Researcher: The target is an RNA-binding protein from Thermoprotei: MSEPVIIRIGKKGITNSLLNELKEVLKKRKIVKVKLLRNFRETYEIDRWKVADLLSKKLGAKVVEIRGFTIILRQTKERVSTPLKDRNRKFQQ

The starting nanobody, numbered sequentially, is: QVQLQESGGGSVQAGGSLRLSCVASGSILSEYTVDWYRQAPGKQRELVAGIRSNGRANYGDFVKGRFTISRDNAKNTVYLQMDSLKPEDTAVYYCAANKIDDYGDDVEYWGHGTQVTVSS

Modeller: Every structure and binding outcome here is a computed prediction, not a measurement.

Researcher: Is a design with serine in place of Asp102 and glutamate in place of Gly104, both in the binder's CDR3, predicted to improve on the start?

Modeller: No, it is roughly equal. Asp102 only grazes target Arg38, and Gly104 target Arg8 and Lys35; neither replacement holds a contact. Elsewhere, binder Leu47 gains contacts with target Arg48 and Trp49, while binder Glu108 loses its salt bridge to target Arg67. The start remains the current lead.

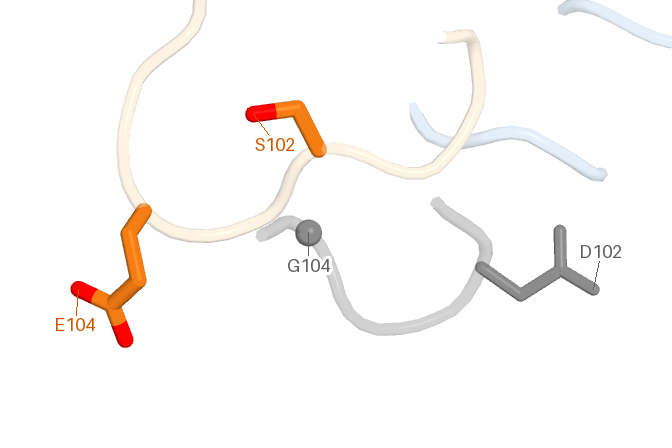
Serine at 102 and glutamate at 104, with the old binder overlaid on the new pose; close-ups show old side chains gray, new ones orange and target residues, when near enough, blue. Throughout, dashed lines are the polar contacts of just the one model drawn; the description keeps to bonds found in a majority of the models.

Researcher: How does predicted affinity change with alanine in place of Asp102 and leucine in place of Glu108, both in CDR3?

Modeller: It falls sharply, leaving no reliable pose. Both acids disappear, including the partner of target Arg67. Losing charge beside a basic surface may hurt, but neither mutation is isolated.

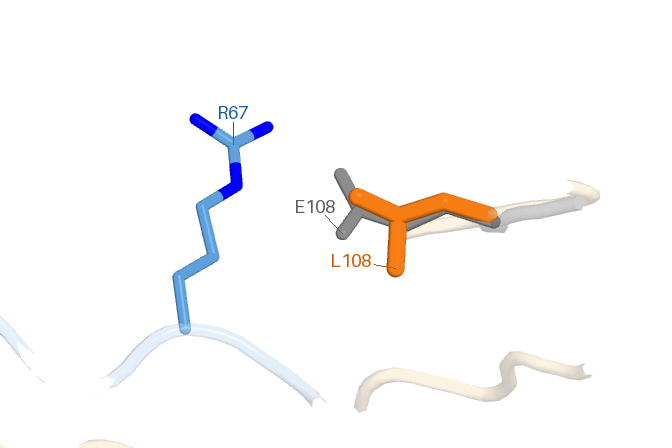
Leucine at 108, overlaid on the earlier pose beside target Arg67.

Researcher: Do tryptophan in place of Gly50 and serine in place of Arg52, in CDR2, help or harm?

Modeller: They harm predicted binding badly, and the pose becomes uncertain. Gly50 lies close to target Arg48 and Trp49, where a large ring may not fit. Serine is also probably too short for Arg52's contacts with target Ile46 and Phe69.

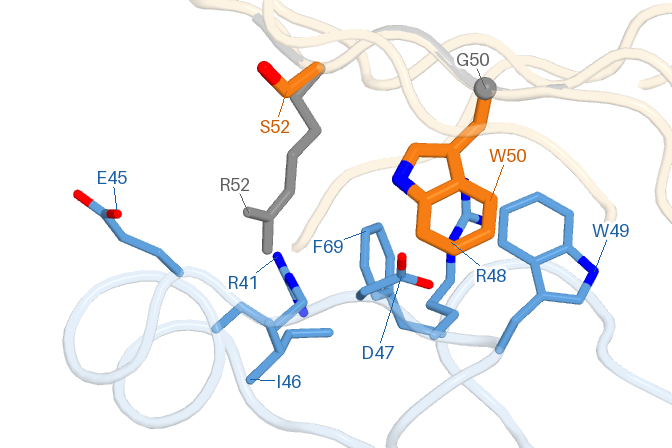
Tryptophan at 50 and serine at 52, overlaid on the earlier pose near target Ile46, Arg48, Trp49 and Phe69.

Researcher: What happens with glutamate in place of Asp35 in CDR1 and phenylalanine in place of Gly104?

Modeller: Predicted binding gets much weaker, with no dependable pose. Asp35 forms a salt bridge with target Arg48. Glutamate keeps the charge but reaches farther, which may spoil the fit, though the bulky phenylalanine could also contribute.

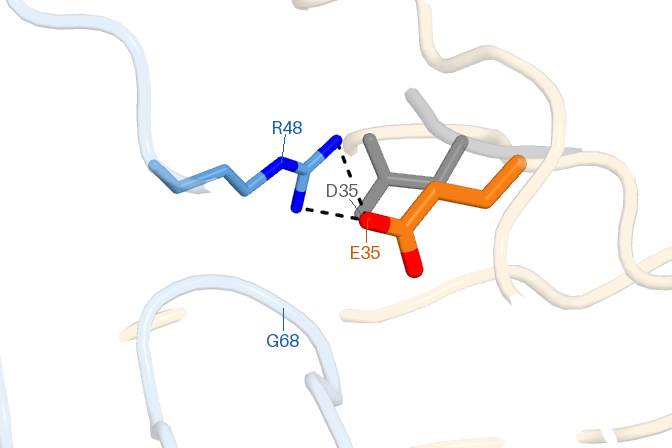
Glutamate at 35 near target Arg48 and Gly68.

Researcher: Are threonine in place of Asp101 and glutamate in place of Asp106, in CDR3, an upgrade or a downgrade?

Modeller: Neither; the prediction is a sideways move. Position 101 loses a faint contact with target Arg38, and Asp106's salt bridge to target Lys35 gives way to glancing contacts. That bridge looks dispensable. The current lead stays.

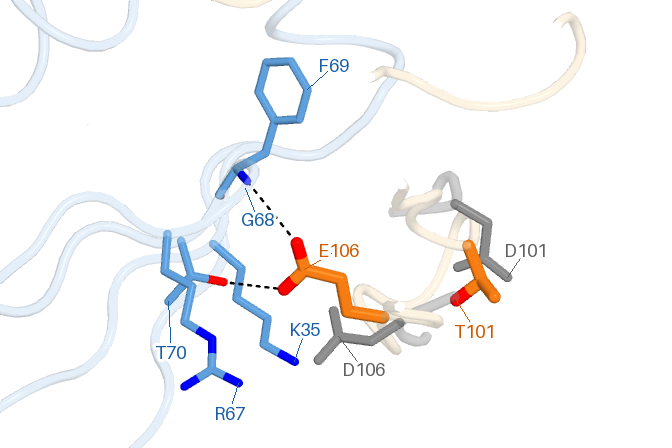
Threonine at 101 and glutamate at 106, with target Lys35, Phe69 and Thr70.

Researcher: Would glutamine in place of Gly50 and tyrosine in place of Ile100, in CDR3, improve on the current lead?

Modeller: No, they are a large predicted step backward, without a credible pose. Ile100 makes a hydrophobic contact with target Leu37, and tyrosine may be too big there. Glutamine also adds bulk where glycine has no side chain.

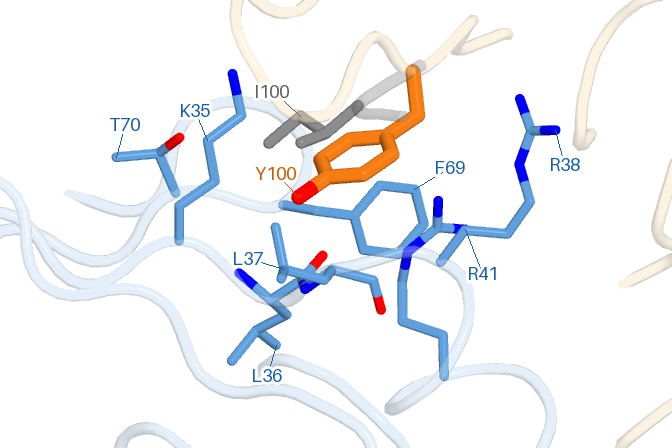
Tyrosine at 100 near target Leu37, Arg41 and Phe69.

Researcher: Describe the effect of glutamate in place of Asp35 with proline in place of Gly104.

Modeller: Predicted affinity falls steeply, and the pose is unresolved. Both designs with Glu35 fare this way, suggesting that pairing with target Arg48 depends on length. However, proline's rigidity at a flexible glycine position could matter too.

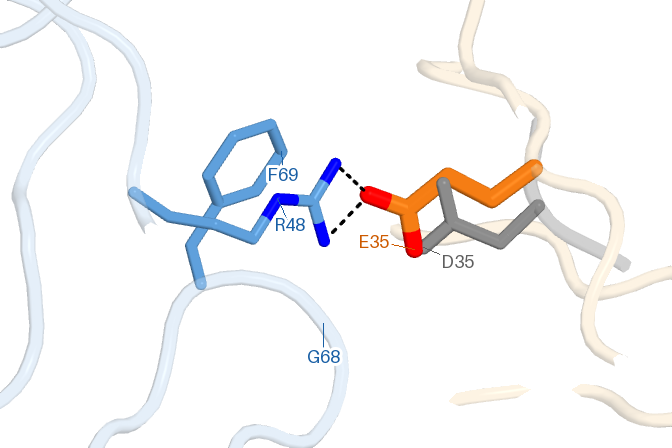
Glutamate at 35 with target Arg48, Gly68 and Phe69.

Researcher: Tell me whether histidine in place of Arg52 and proline in place of Arg56, in CDR2, help or harm.

Modeller: They harm predicted binding. Histidine still rests against target Phe69 but no longer reaches Ile46. Proline, being uncharged, cannot keep Arg56's salt bridge to target Glu45, and nothing replaces it.

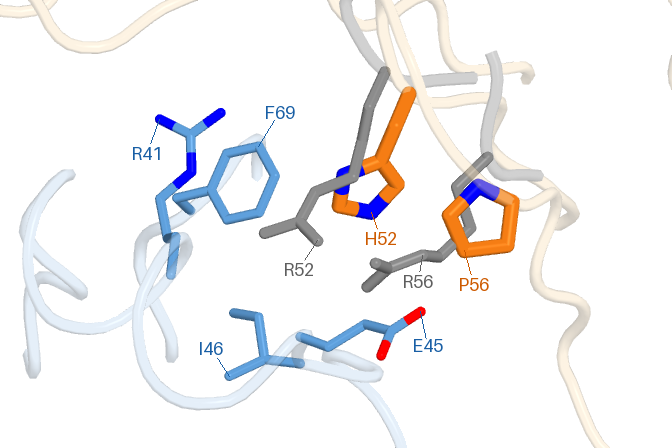
Histidine at 52 and proline at 56 near target Glu45, Ile46 and Phe69.

Researcher: What if we go with proline in place of Gly50 and histidine in place of Arg56?

Modeller: Binding is predicted to be far weaker, with no trustworthy pose. Proline constrains the backbone beside target Arg48 and Trp49, while histidine, shorter and mostly neutral, is probably a poor partner for target Glu45.

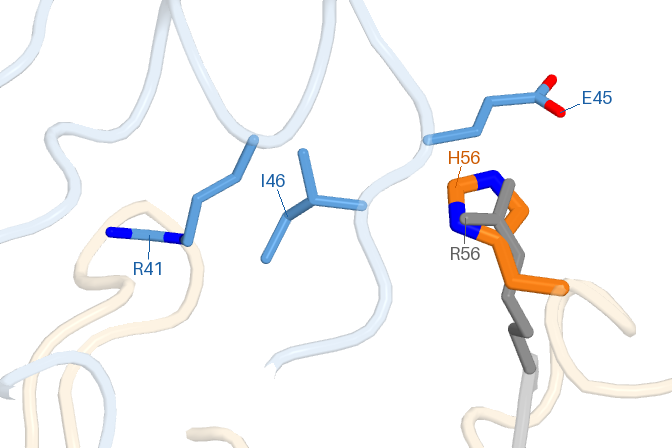
Histidine at 56, overlaid on the earlier pose near target Arg41, Glu45 and Ile46.

Researcher: Is a design with asparagine in place of Tyr103 and lysine in place of Glu108, in CDR3, an upgrade or a downgrade?

Modeller: Neither, by prediction, so the current lead stands. Tyr103 has no lasting contact, and asparagine just brushes target Lys35. Lysine reverses the charge at 108 and gives up the bridge to target Arg67, so an acid there seems unnecessary.

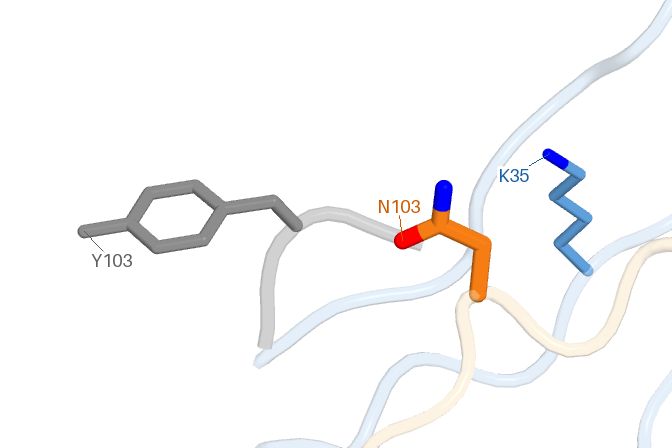
Asparagine at 103 near target Lys35, with the old binder overlaid on the new pose.

Researcher: Are asparagine in place of Gly50 and glutamate in place of Asp102 predicted to be an improvement?

Modeller: No, a big step backward, with no convincing pose. The mutation at 102 preserves charge at a marginal contact, so suspicion falls on crowding between position 50 and target Arg48, though this remains an inference.

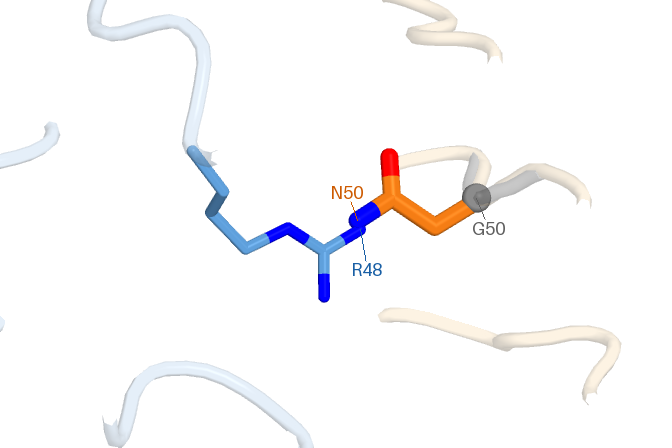
Asparagine at 50, overlaid on the earlier pose beside target Arg48.

Researcher: How does affinity respond to proline in place of Ile100 and glutamate in place of Asp105, in CDR3?

Modeller: Predicted affinity rises, and this becomes the current lead. Where isoleucine meets target Leu37, proline instead nestles against target Arg41. Asp105 has no stable contact, whereas glutamate skims target Arg8 and Lys35. Binder Asp106 loses its bridge to Lys35. Proline may stiffen the loop usefully, but the credit belongs to the pair.

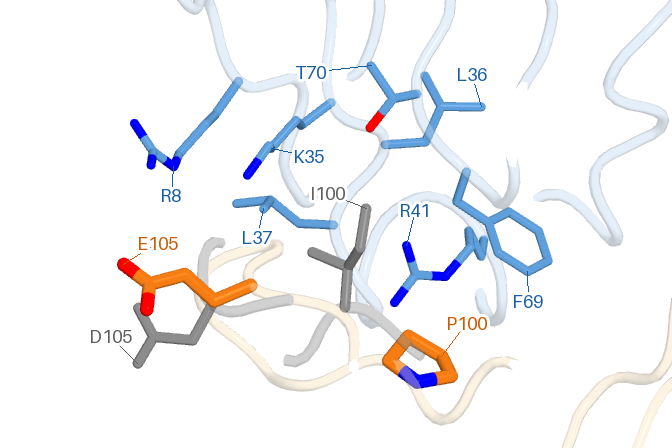
Proline at 100 and glutamate at 105, with target Arg8, Lys35, Leu37 and Arg41.

Researcher: On that lead, do glutamine in place of Asp35 and alanine in place of Tyr59, in CDR2, help or harm?

Modeller: They harm it severely in the prediction, leaving the pose undetermined. Glutamine is longer and lacks the charge to bridge to target Arg48. Tyr59 only grazes target Trp49, although its ring might support the binder's own fold.

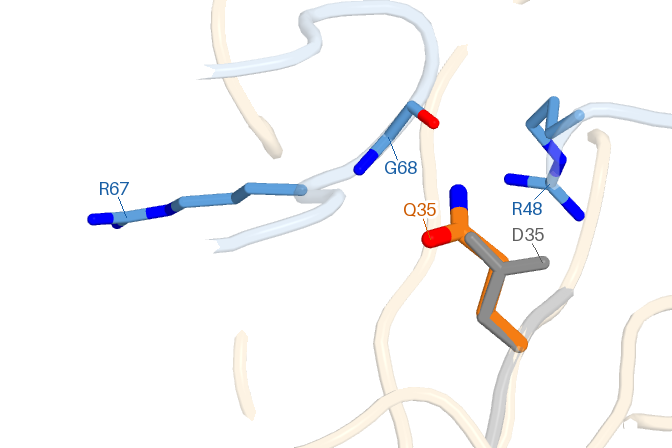
Glutamine at 35, overlaid on the earlier pose near target Arg48, Arg67 and Gly68.

Researcher: What happens with glycine in place of Arg56 and leucine in place of Pro100?

Modeller: Modelled binding gets weaker. Glycine forfeits the salt bridge to target Glu45, and leucine makes only light contact with target Arg38 and Arg41, where proline sits snugly against the latter. Binder Asp102 also loses a bridge to Arg38, perhaps because the loop shifts.

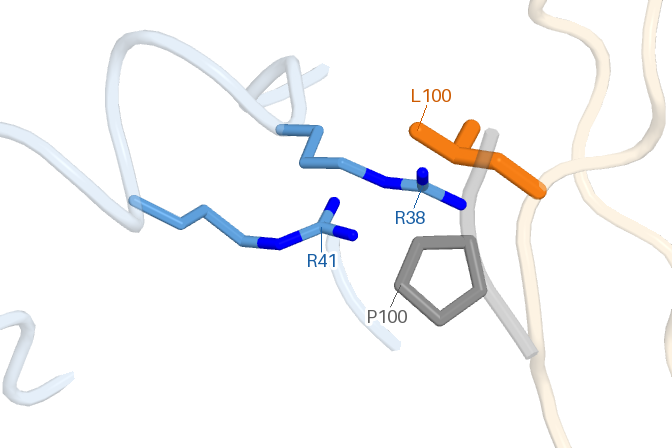
Leucine at 100 near target Arg38 and Arg41.

Researcher: Upgrade or downgrade: arginine in place of Asn98 and glycine in place of Tyr103, both in CDR3?

Modeller: A predicted downgrade. Arginine presses more closely against target Gly68, but brings positive charge near target Arg67. Position 103 loses the backbone hydrogen bond it makes to target Arg8 in the current lead, possibly because glycine loosens the loop.

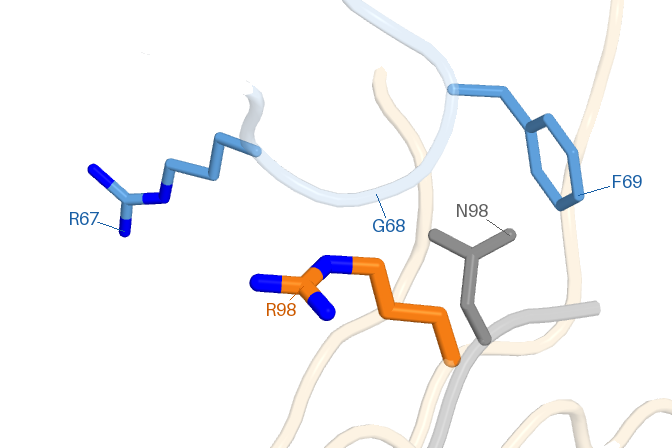
Arginine at 98 near target Arg67, Gly68 and Phe69.

Researcher: Do serine in place of Arg52 and serine in place of Asn58, in CDR2, improve on the current lead?

Modeller: Yes, a predicted improvement, and both are carried forward. Position 58 stays against target Trp49, while 52 gives up its contact with target Phe69 and a hydrogen bond to Ile46's backbone. Those changes alone don't explain the gain, but CDR3 adjusts: binder Asp102 trades its Arg38 salt bridge for a hydrogen bond to that residue's backbone and contact with target Leu37. Binder Asp106 meets target Arg67 as Glu108 lets go. Tolerating Ser52 here also points to Trp50 as the likelier problem earlier.

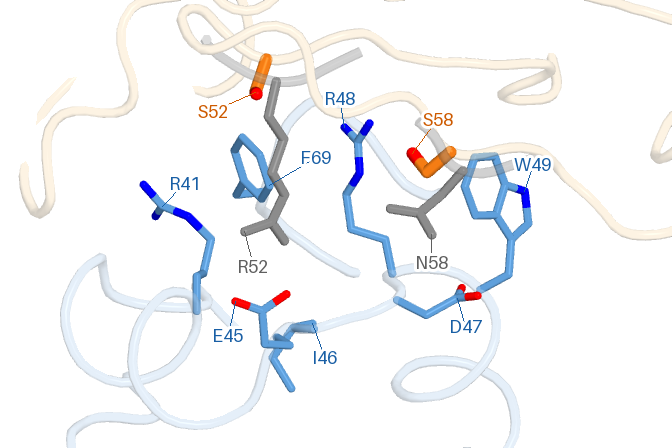
Serines at 52 and 58 near target Ile46, Trp49 and Phe69.

Researcher: Describe the change with threonine in place of Ser52 and isoleucine in place of Glu108.

Modeller: Predicted affinity rises, making this the current lead. Neither old residue holds a contact. Threonine lightly touches target Phe69, and isoleucine lies against target Arg67, whose long hydrocarbon stem can suit a nonpolar neighbour. Binder framework Tyr37 and Asp106 leave Arg67, and Tyr37 gains a hydrogen bond to target Ile66's backbone. Why the earlier design with the similar Leu108 fares so poorly is unclear; its accompanying mutation and background differ.

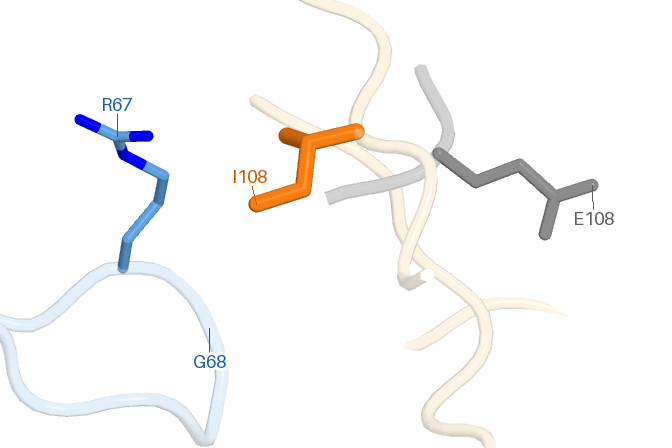
Isoleucine at 108 beside target Arg67 and Gly68.

Researcher: Do leucine in place of Thr52 and proline in place of Ile108 help or harm?

Modeller: They harm predicted binding. Leucine gets no better hold on target Phe69, and proline loses touch with target Arg67. Binder Asp106 and Val107 move against that arginine, but apparently don't compensate, and Tyr37's bond to target Ile66 disappears.

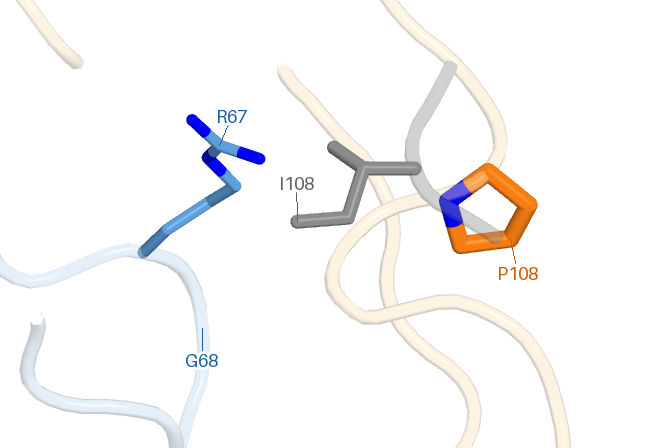
Proline at 108 near target Arg67 and Gly68.

Researcher: Which design is best overall?

Modeller: The one carrying Thr52, Ser58, Pro100, Glu105 and Ile108. It is predicted to bind far better than the start, with a confidently modelled interface: QVQLQESGGGSVQAGGSLRLSCVASGSILSEYTVDWYRQAPGKQRELVAGITSNGRASYGDFVKGRFTISRDNAKNTVYLQMDSLKPEDTAVYYCAANKPDDYGEDVIYWGHGTQVTVSS

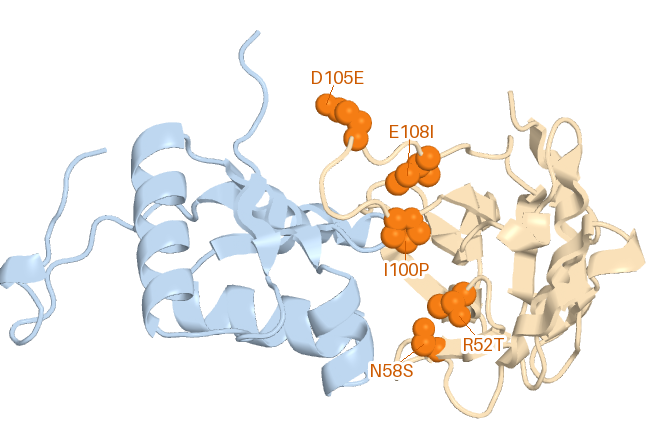
The final complex, with the target pale blue, the binder pale orange and side chains differing from the start as orange spheres.

Researcher: What does this target want from a binder?

Modeller: The predictions favor well-placed charges and close, compact packing. Keep binder Asp35 paired with target Arg48, and Gly50 beside it. Binder Thr33 meets target Phe69. In the framework, binder Tyr37 hydrogen-bonds to the backbone of target Ile66 and Gly68, Arg45 pairs with target Glu65, and Leu47 covers target Arg48, Trp49 and Ile66, though these four binder positions are untested.

In CDR3, the predictions favor proline at 100 against target Arg41 and Phe69, and a branched nonpolar residue, isoleucine, at 108 against target Arg67. Between them, an acidic loop engages target Arg8, Lys35 and Arg38, largely through backbone hydrogen bonds, with binder Asp106 bridging to Lys35 in the best design. Small polar residues suit 52 and 58.

Avoid adding a side chain at 50, lengthening or neutralizing Asp35, or replacing Arg56, since every such design is predicted to be worse. All mutations come in pairs, so these preferences for single positions remain inferences.